The starting design is a 122-residue nanobody set against the UPF0102 protein TDE_2303 from Treponema denticola.

Target sequence: MDSLGSKGESRIAEWLTDKDYLILEKNWRTRTGEIDIIALDKTEQTSSGGILVFIEVKTLLKTELSDLDLIINKKKQERIIKTAKHFLANNRKYNKMYIRFDVIVLRSNPFLEQPLEILHLKDAFGDCYD

Starting binder: QVQLVESGGGLVQAGGSLRLSCAASGRTSSVKAMAWFRRAPGKEREFVAAINWRSGYTYYTDSVKGRFTISRDHAKNTVSLQMNSLRPEDTAVYYCAAAGYAAKTGDAYISWGQGTRVTVSA

Here is the predicted structure of the unmutated complex.
Amino acid sequence: MDSLGSKGESRIAEWLTDKDYLILEKNWRTRTGEIDIIALDKTEQTSSGGILVFIEVKTLLKTELSDLDLIINKKKQERIIKTAKHFLANNRKYNKMYIRFDVIVLRSNPFLEQPLEILHLKDAFGDCYD
Amino acid sequence: QVQLVESGGGLVQAGGSLRLSCAASGRTSSVKAMAWFRRAPGKEREFVAAINWRSGYTYYTDSVKGRFTISRDHAKNTVSLQMNSLRPEDTAVYYCAAAGYAAKTGDAYISWGQGTRVTVSA
């Protein structure tokens, strides 16, 4: 039986497909960490043929959104970025593609047949300037 | 349950064309993506192409871009793969698959056809 988090990730993958994303990996794991979803957003008109998106998924049914920084703190962000760099090293065909780190928050129970309540925080963090 | 039936495979000379078809039946309301995978003798199954069922947006593996075209027909509940400029390296059993999301990995697909053989002779 799927956990709440695993079911949430599956429902988000379905939702992303409605947005014309292609899922490359789910739960991609290395020694440095795990990325919940790696996807291609090919709807953008870019010279590289789309955007490679590394996605953290959180199912937060009753948690205040102000707590999101506590849940996806800088240590977590750094681990995700480090893990994404490992993905790129192993998949050199994406080296010239634009990269984006997203957070997707599912606010509704993924096991129910109700419309999903989703907050998609595009470009939520990254290896930005100093 | 979704049932998938492929057709259109066969033997063709290099440079020739084939059109594969896949008919979906059963409870198709949860299907958001359909795809073609292929398995060459002695090799792992690999992604060929996928289509978003509603929007028609398509995805291709690099080796078939410009040669293969995936399409869908909502009225007939079918997906097709037009294969042009065929090469011996395209020889494989081609499988139709359906899923709740579009993915390059076969593990994402919940329903599979039996496969249709394509042989490309030199």

Every structure and binding outcome here is computed, and none has been measured. Residues are numbered sequentially along each chain, without an antibody numbering scheme.

The binder sits across a target helix, the loop after it and the strand that follows. From CDR1, K32 meets the helix at target E14 and D18. From CDR2, N52, S55, Y57 and Y59 gather around target D20 in the loop. In CDR3, Y101 spans helix and strand, while A102 and K104 form main-chain hydrogen bonds with target I23. Each edit is made on the best design so far.

Q: Does the A103Y variant outperform the starting design in predicted binding?

A: No, it is predicted to underperform by a wide margin. Binder A103, in CDR3, rests against target I23, and with tyrosine there no reliable pose emerges. Both of its neighbours bond to the backbone of I23, so a bulky ring may keep this stretch from lying close to the strand.

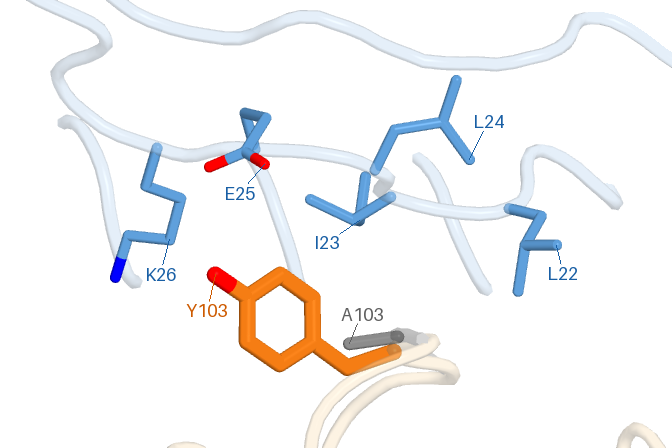
A103Y beside target L22 through K26, with the old side chain in gray, the new one in orange and target residues in blue. The close-ups each come from a single predicted structure, whose polar contacts are dashed; the text goes by what most predictions agree on, which may be fewer bonds.

Q: Is the Y101K variant predicted to be a stronger binder?

A: No, it is predicted to be far weaker. Binder Y101 lies against target A13, E14, I23 and K26, whereas the lysine variant cannot be placed with any certainty. Lysine might pair with E14, but it lacks the broad ring and brings a positive charge toward K26, which probably makes it a poor fit.

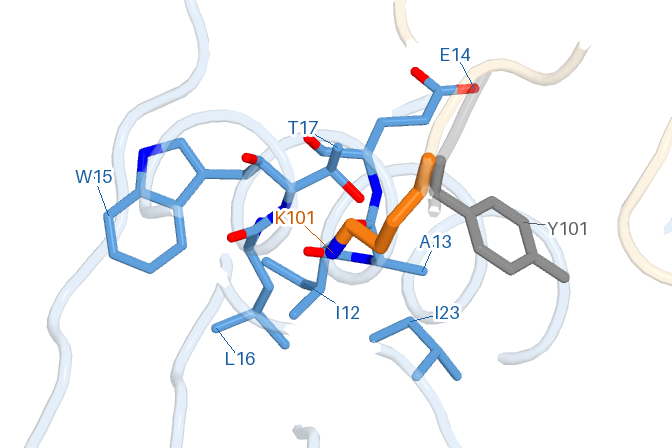
Y101K laid onto the earlier design's pose, with target residues including A13, E14, T17 and I23.

Q: Should I expect Y101H to leave binding intact, or change it?

A: Expect a large change for the worse. Histidine keeps an aromatic ring at this CDR3 position, yet the binder finds no convincing placement. Its smaller, more polar ring may cover the surface between target A13 and I23 less well than tyrosine does.

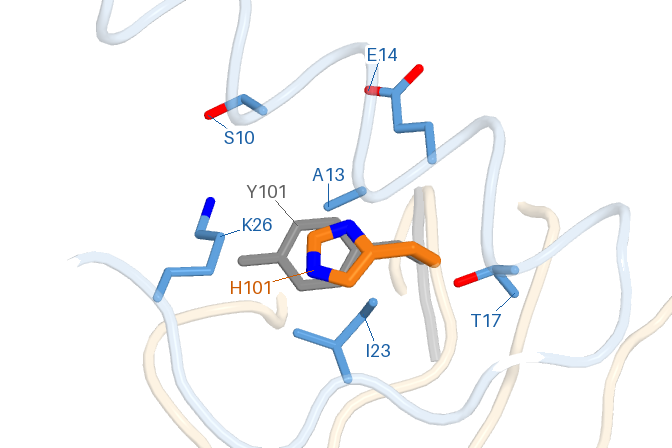
Y101H among target S10, A13, E14, T17, I23 and K26.

Q: Is Y59I expected to outperform the best design so far at binding?

A: No, it is expected to fall far short. In CDR2, Y59 hydrogen-bonds to the backbone of target D20 and leans on Y21, L22 and K42. Isoleucine offers neither a hydrogen-bonding group nor a flat face, and the variant has no dependable pose. Hydrophobic character alone seems insufficient here.

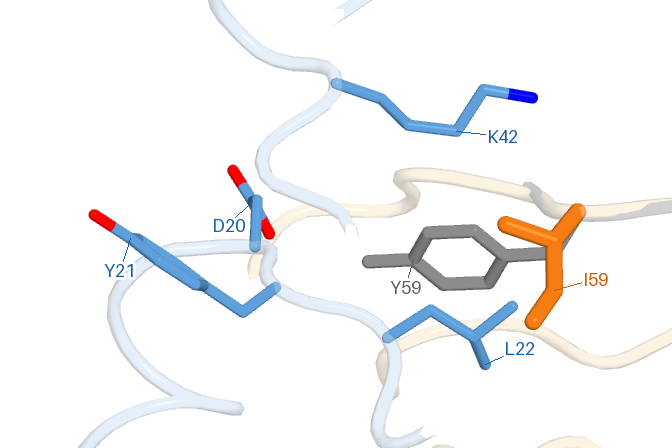
Y59I laid onto the earlier design's pose, beside target D20, Y21, L22 and K42.

Q: Does K104R make a stronger binder in the predictions?

A: Yes, it is predicted to be stronger. Like lysine, arginine at this CDR3 position touches target L22 and L24, keeps the main-chain bond to I23 and sits near the similarly charged K93. The contacts are unchanged, so they do not explain the gain. K104R is carried forward.

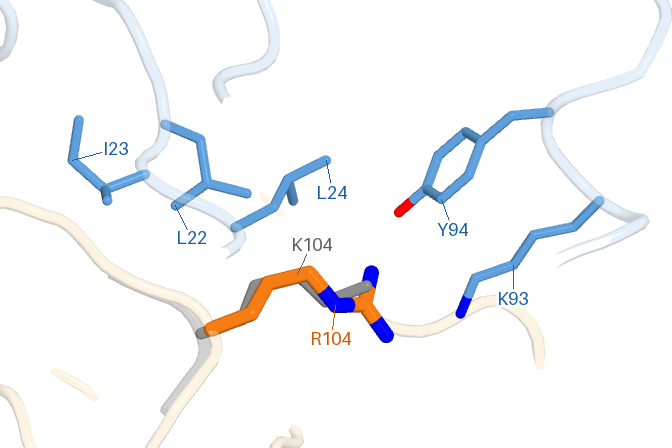
K104R with target L22, I23, L24, K93 and Y94.

Q: Should I expect K32H to preserve binding, or alter it?

A: Expect it to alter binding for the worse. Binder K32 lies along target E14 and D18 and forms a salt bridge with D18, while the histidine variant has no clear binding mode. Histidine is shorter and mostly uncharged at neutral pH, so it probably serves this acidic face of the helix poorly.

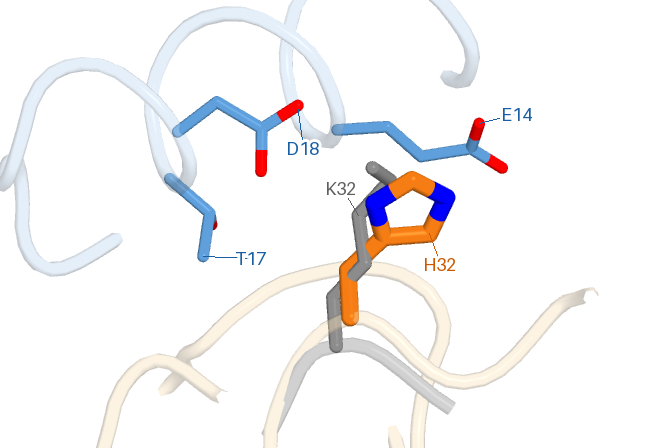
K32H facing target E14, T17 and D18.

Q: Does Y59W outperform the best design so far in modelled binding?

A: Yes, it is modelled as far better. In the best design so far, binder Y59 touches target L22 and K42 and bonds to the D20 backbone. Tryptophan gives up that bond and the K42 contact to lie across D20, Y21 and L22, while binder Y57 gains contact with target T43. The broader ring plausibly covers the loop well enough to outweigh the lost bond. Y59W is kept alongside K104R.

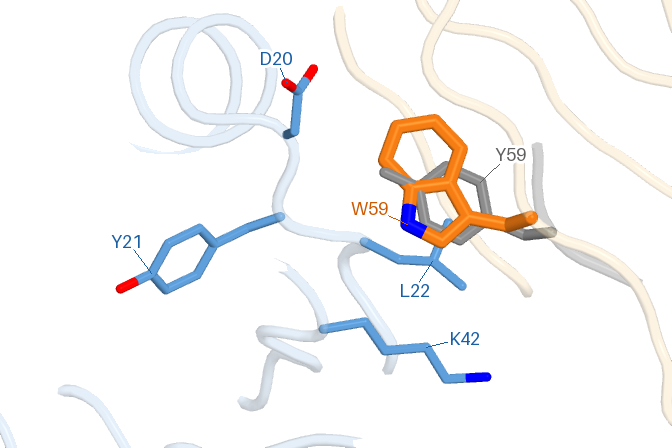
Y59W next to target D20, Y21, L22 and K42.

Q: Is the A102D variant expected to bind more strongly?

A: No, it is expected to bind much more weakly. Binder A102 uses its backbone to hydrogen-bond with target T17 and I23, and with aspartate no trustworthy pose is found. So close an approach probably leaves little room for a larger side chain, especially a charged one that must shed water.

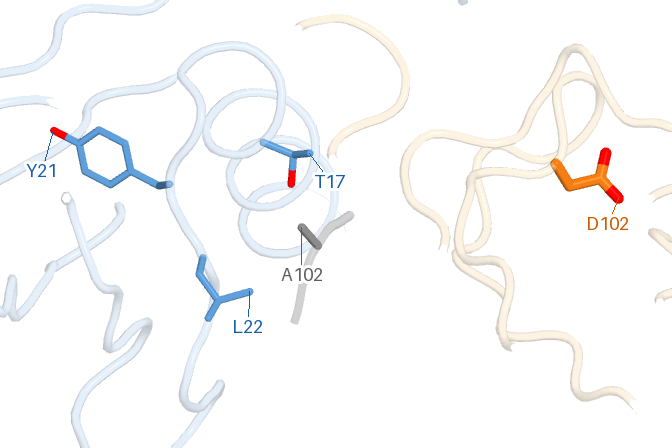
A102D laid onto the earlier design's pose, near target T17, Y21 and L22.

Q: Would S55K leave predicted binding intact, or change it?

A: It changes the prediction, much for the worse. Binder S55, in CDR2, hydrogen-bonds to target D20, whereas lysine only grazes target D18. Elsewhere, binder N52 loses its bond to D20, Y57 its bond to the target K42 backbone, and K32 its contact with target E14. Although a positive charge looks suited to these acids, the long side chain appears to unsettle a closely fitted network.

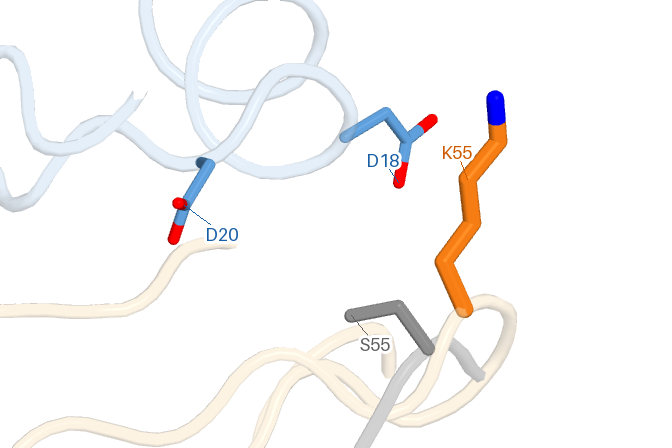
S55K with target D18 and D20.

Q: Is K32R predicted to outperform the best design so far?

A: Yes, its predicted binding is better. Binder K32 touches target E14 and D18 but forms a salt bridge only with D18. Arginine bridges to both acids and also rests on target T17. Its wide guanidinium group seems well suited to carboxylates one helical turn apart. K32R joins Y59W/K104R.

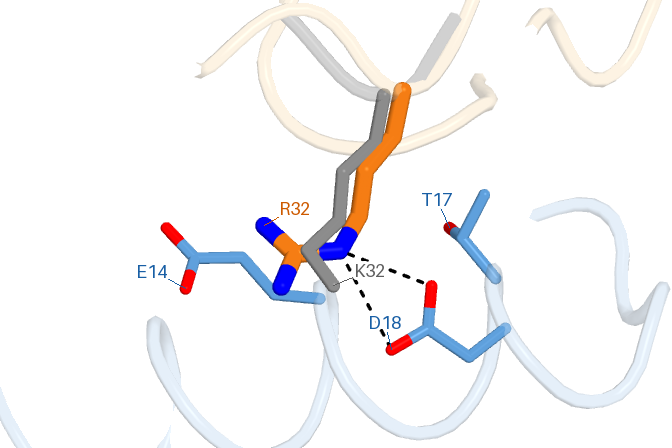
K32R beside target E14, T17 and D18.

Q: Is the R104E variant computed to be a stronger binder?

A: No, it is computed to be far weaker. Binder R104 bonds through its backbone to target I23 and touches L24, with the positive K93 nearby. Reversing the charge might seem to relieve a repulsion, but the binder adopts a different pose, in which E104 forms a salt bridge with target K122. The nearby like charge is apparently a poor guide to what this position needs.

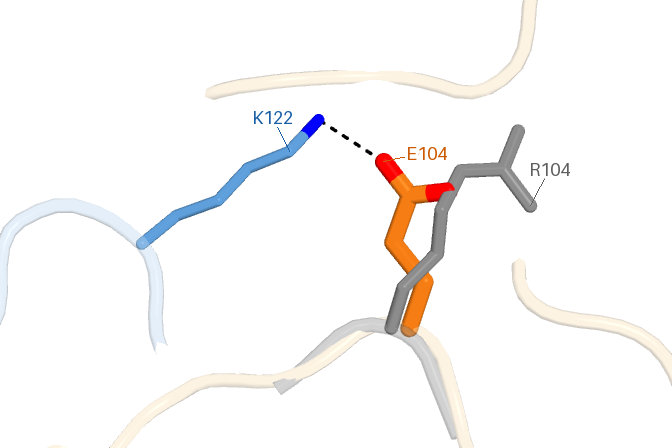
R104E and target K122, with the old binder laid onto the new pose.

Q: With K32R/Y59W/K104R in place, should I expect Y101H to leave binding intact, or change it?

A: Expect a change, again much for the worse. This time a pose is available to inspect: binder H101 still touches target A13, E14 and I23 but no longer reaches K26. That fits the idea that the smaller ring fills the site incompletely, and the gains elsewhere do not make up for it.

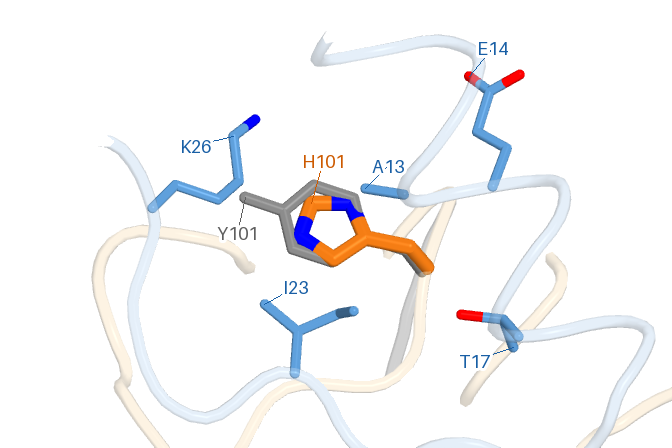
Y101H with target A13, E14, T17, I23 and K26.

Q: Does G100A outperform the best design so far in predicted binding?

A: No, the two are predicted to perform alike. Binder G100, in CDR3, only brushes target E14, and alanine makes fuller contact with it. The added methyl group seems to fit without bringing a clear benefit, so glycine stays.

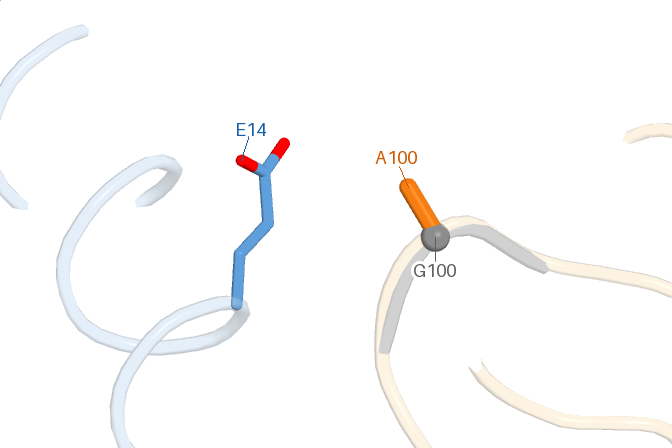
G100A next to target E14.

Q: Is G100K expected to give a stronger binder?

A: No, a much weaker one is expected. Binder K100 sits against target E14, as alanine does, and forms no salt bridge despite the opposite charges. This contact does not account for the drop. One possibility is that the position has room for a methyl group but not for a long, charged chain.

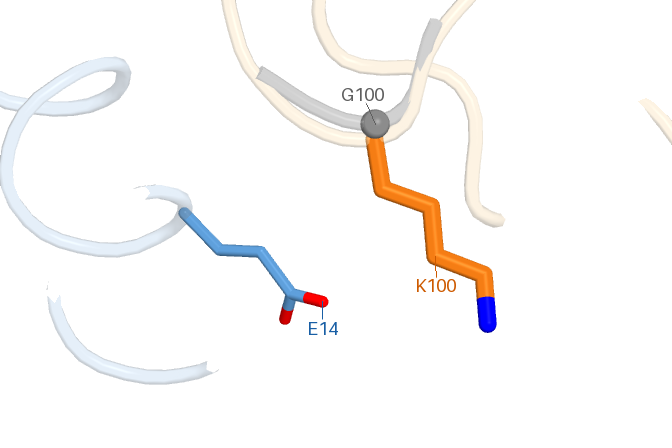
G100K next to target E14.

Q: Should I expect binding to hold steady with W59N, or to change?

A: Expect it to change sharply for the worse. Binder W59 covers target D20, Y21 and L22, and with asparagine the binder's placement becomes uncertain. A small polar side chain thus fares poorly, as the aliphatic isoleucine does, which suggests that this part of the target favors a broad aromatic surface.

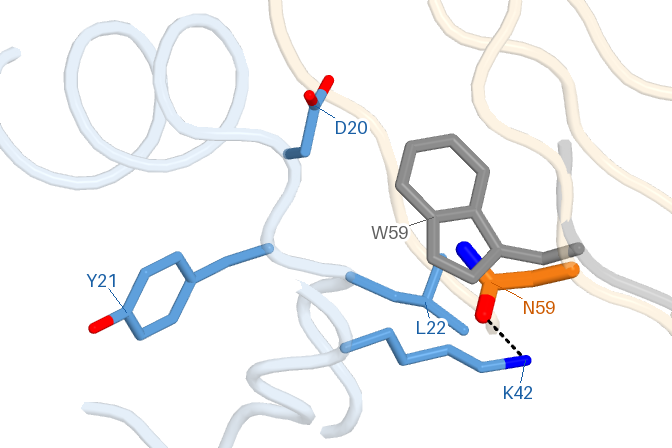
W59N with target D20, Y21, L22 and K42.

Q: Does R32Y outperform the best design so far in computed binding?

A: No, it is computed to underperform badly. Binder R32 pairs with target E14 and D18 and touches T17. Neutral tyrosine cannot make those salt bridges, and the variant yields no credible pose. Together with the histidine result, this points to a need for positive charge on a long, flexible side chain.

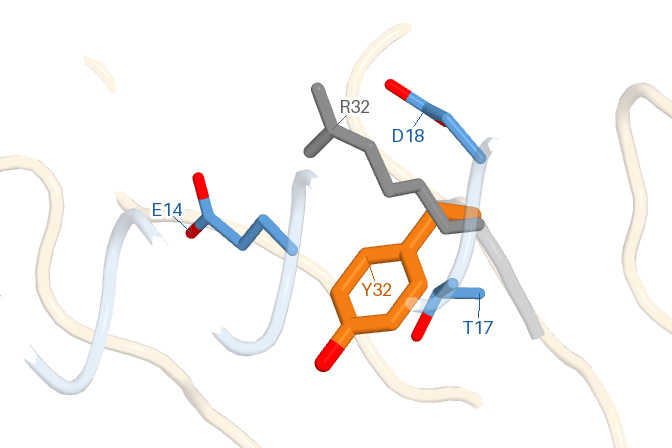
R32Y facing target E14, T17 and D18.

Q: Is the Y101W variant predicted to be a stronger binder?

A: No, it is predicted to be far weaker. Binder W101 keeps tyrosine's contacts with target A13, E14, I23 and K26 and adds S10, so the contacts alone leave the loss unexplained. Since lysine and histidine also fare poorly, the site may depend on tyrosine's particular size and shape.

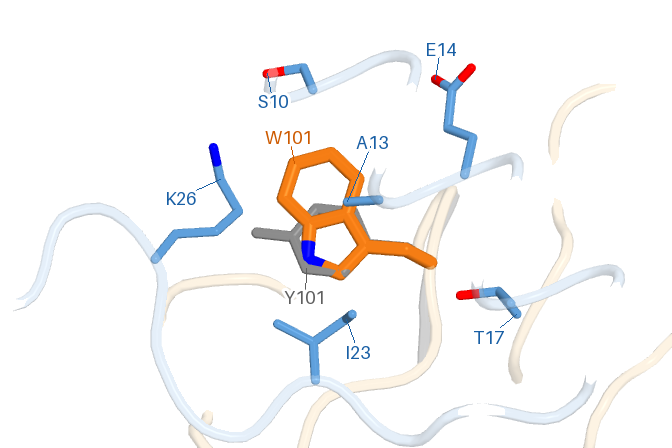
Y101W among target S10, A13, E14, T17, I23 and K26.

The best design overall is K32R/Y59W/K104R. It is predicted to bind far better than the start, and its interface is modelled with confidence.

Final binder: QVQLVESGGGLVQAGGSLRLSCAASGRTSSVRAMAWFRRAPGKEREFVAAINWRSGYTWYTDSVKGRFTISRDHAKNTVSLQMNSLRPEDTAVYYCAAAGYAARTGDAYISWGQGTRVTVSA

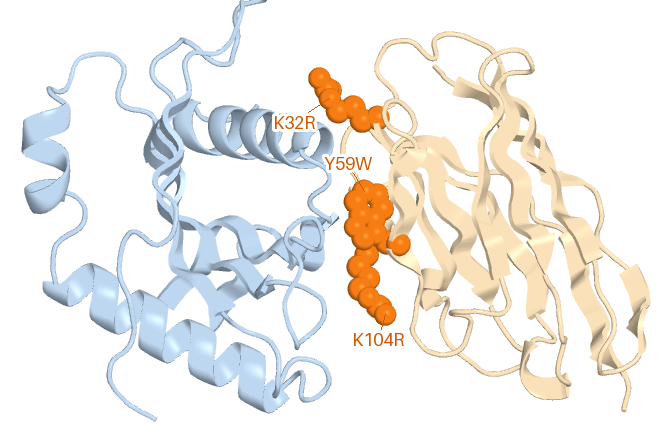
The whole final complex, with the target in pale blue, the binder in pale orange and the side chains of K32R/Y59W/K104R as orange spheres.

Against this target, the predictions favor a binder that engages helix, loop and strand together. At the helix, they favor a long, positive side chain at binder position 32, with arginine best because it appears to serve both target E14 and D18. At the loop, they favor a broad aromatic ring at binder position 59, tryptophan above tyrosine, spread over target D20 to L22. Beside it, the binder's small polar N52 and S55 hydrogen-bond to D20, and Y57 bonds to the backbone of target K42.

In CDR3, the predictions favor tyrosine at 101 between helix and strand, with small residues around it: glycine or alanine at 100, and alanine at 102 and 103. Arginine is preferred at 104, whose backbone joins that of A102 in bonding to target I23.

The predictions argue against bulky or charged replacements at the small positions, neutral rings at 32, loss of the ring at 59, an acid at 104, and even aromatic substitutes for Y101. An opposite charge nearby or an extra contact is not enough by itself to improve predicted binding.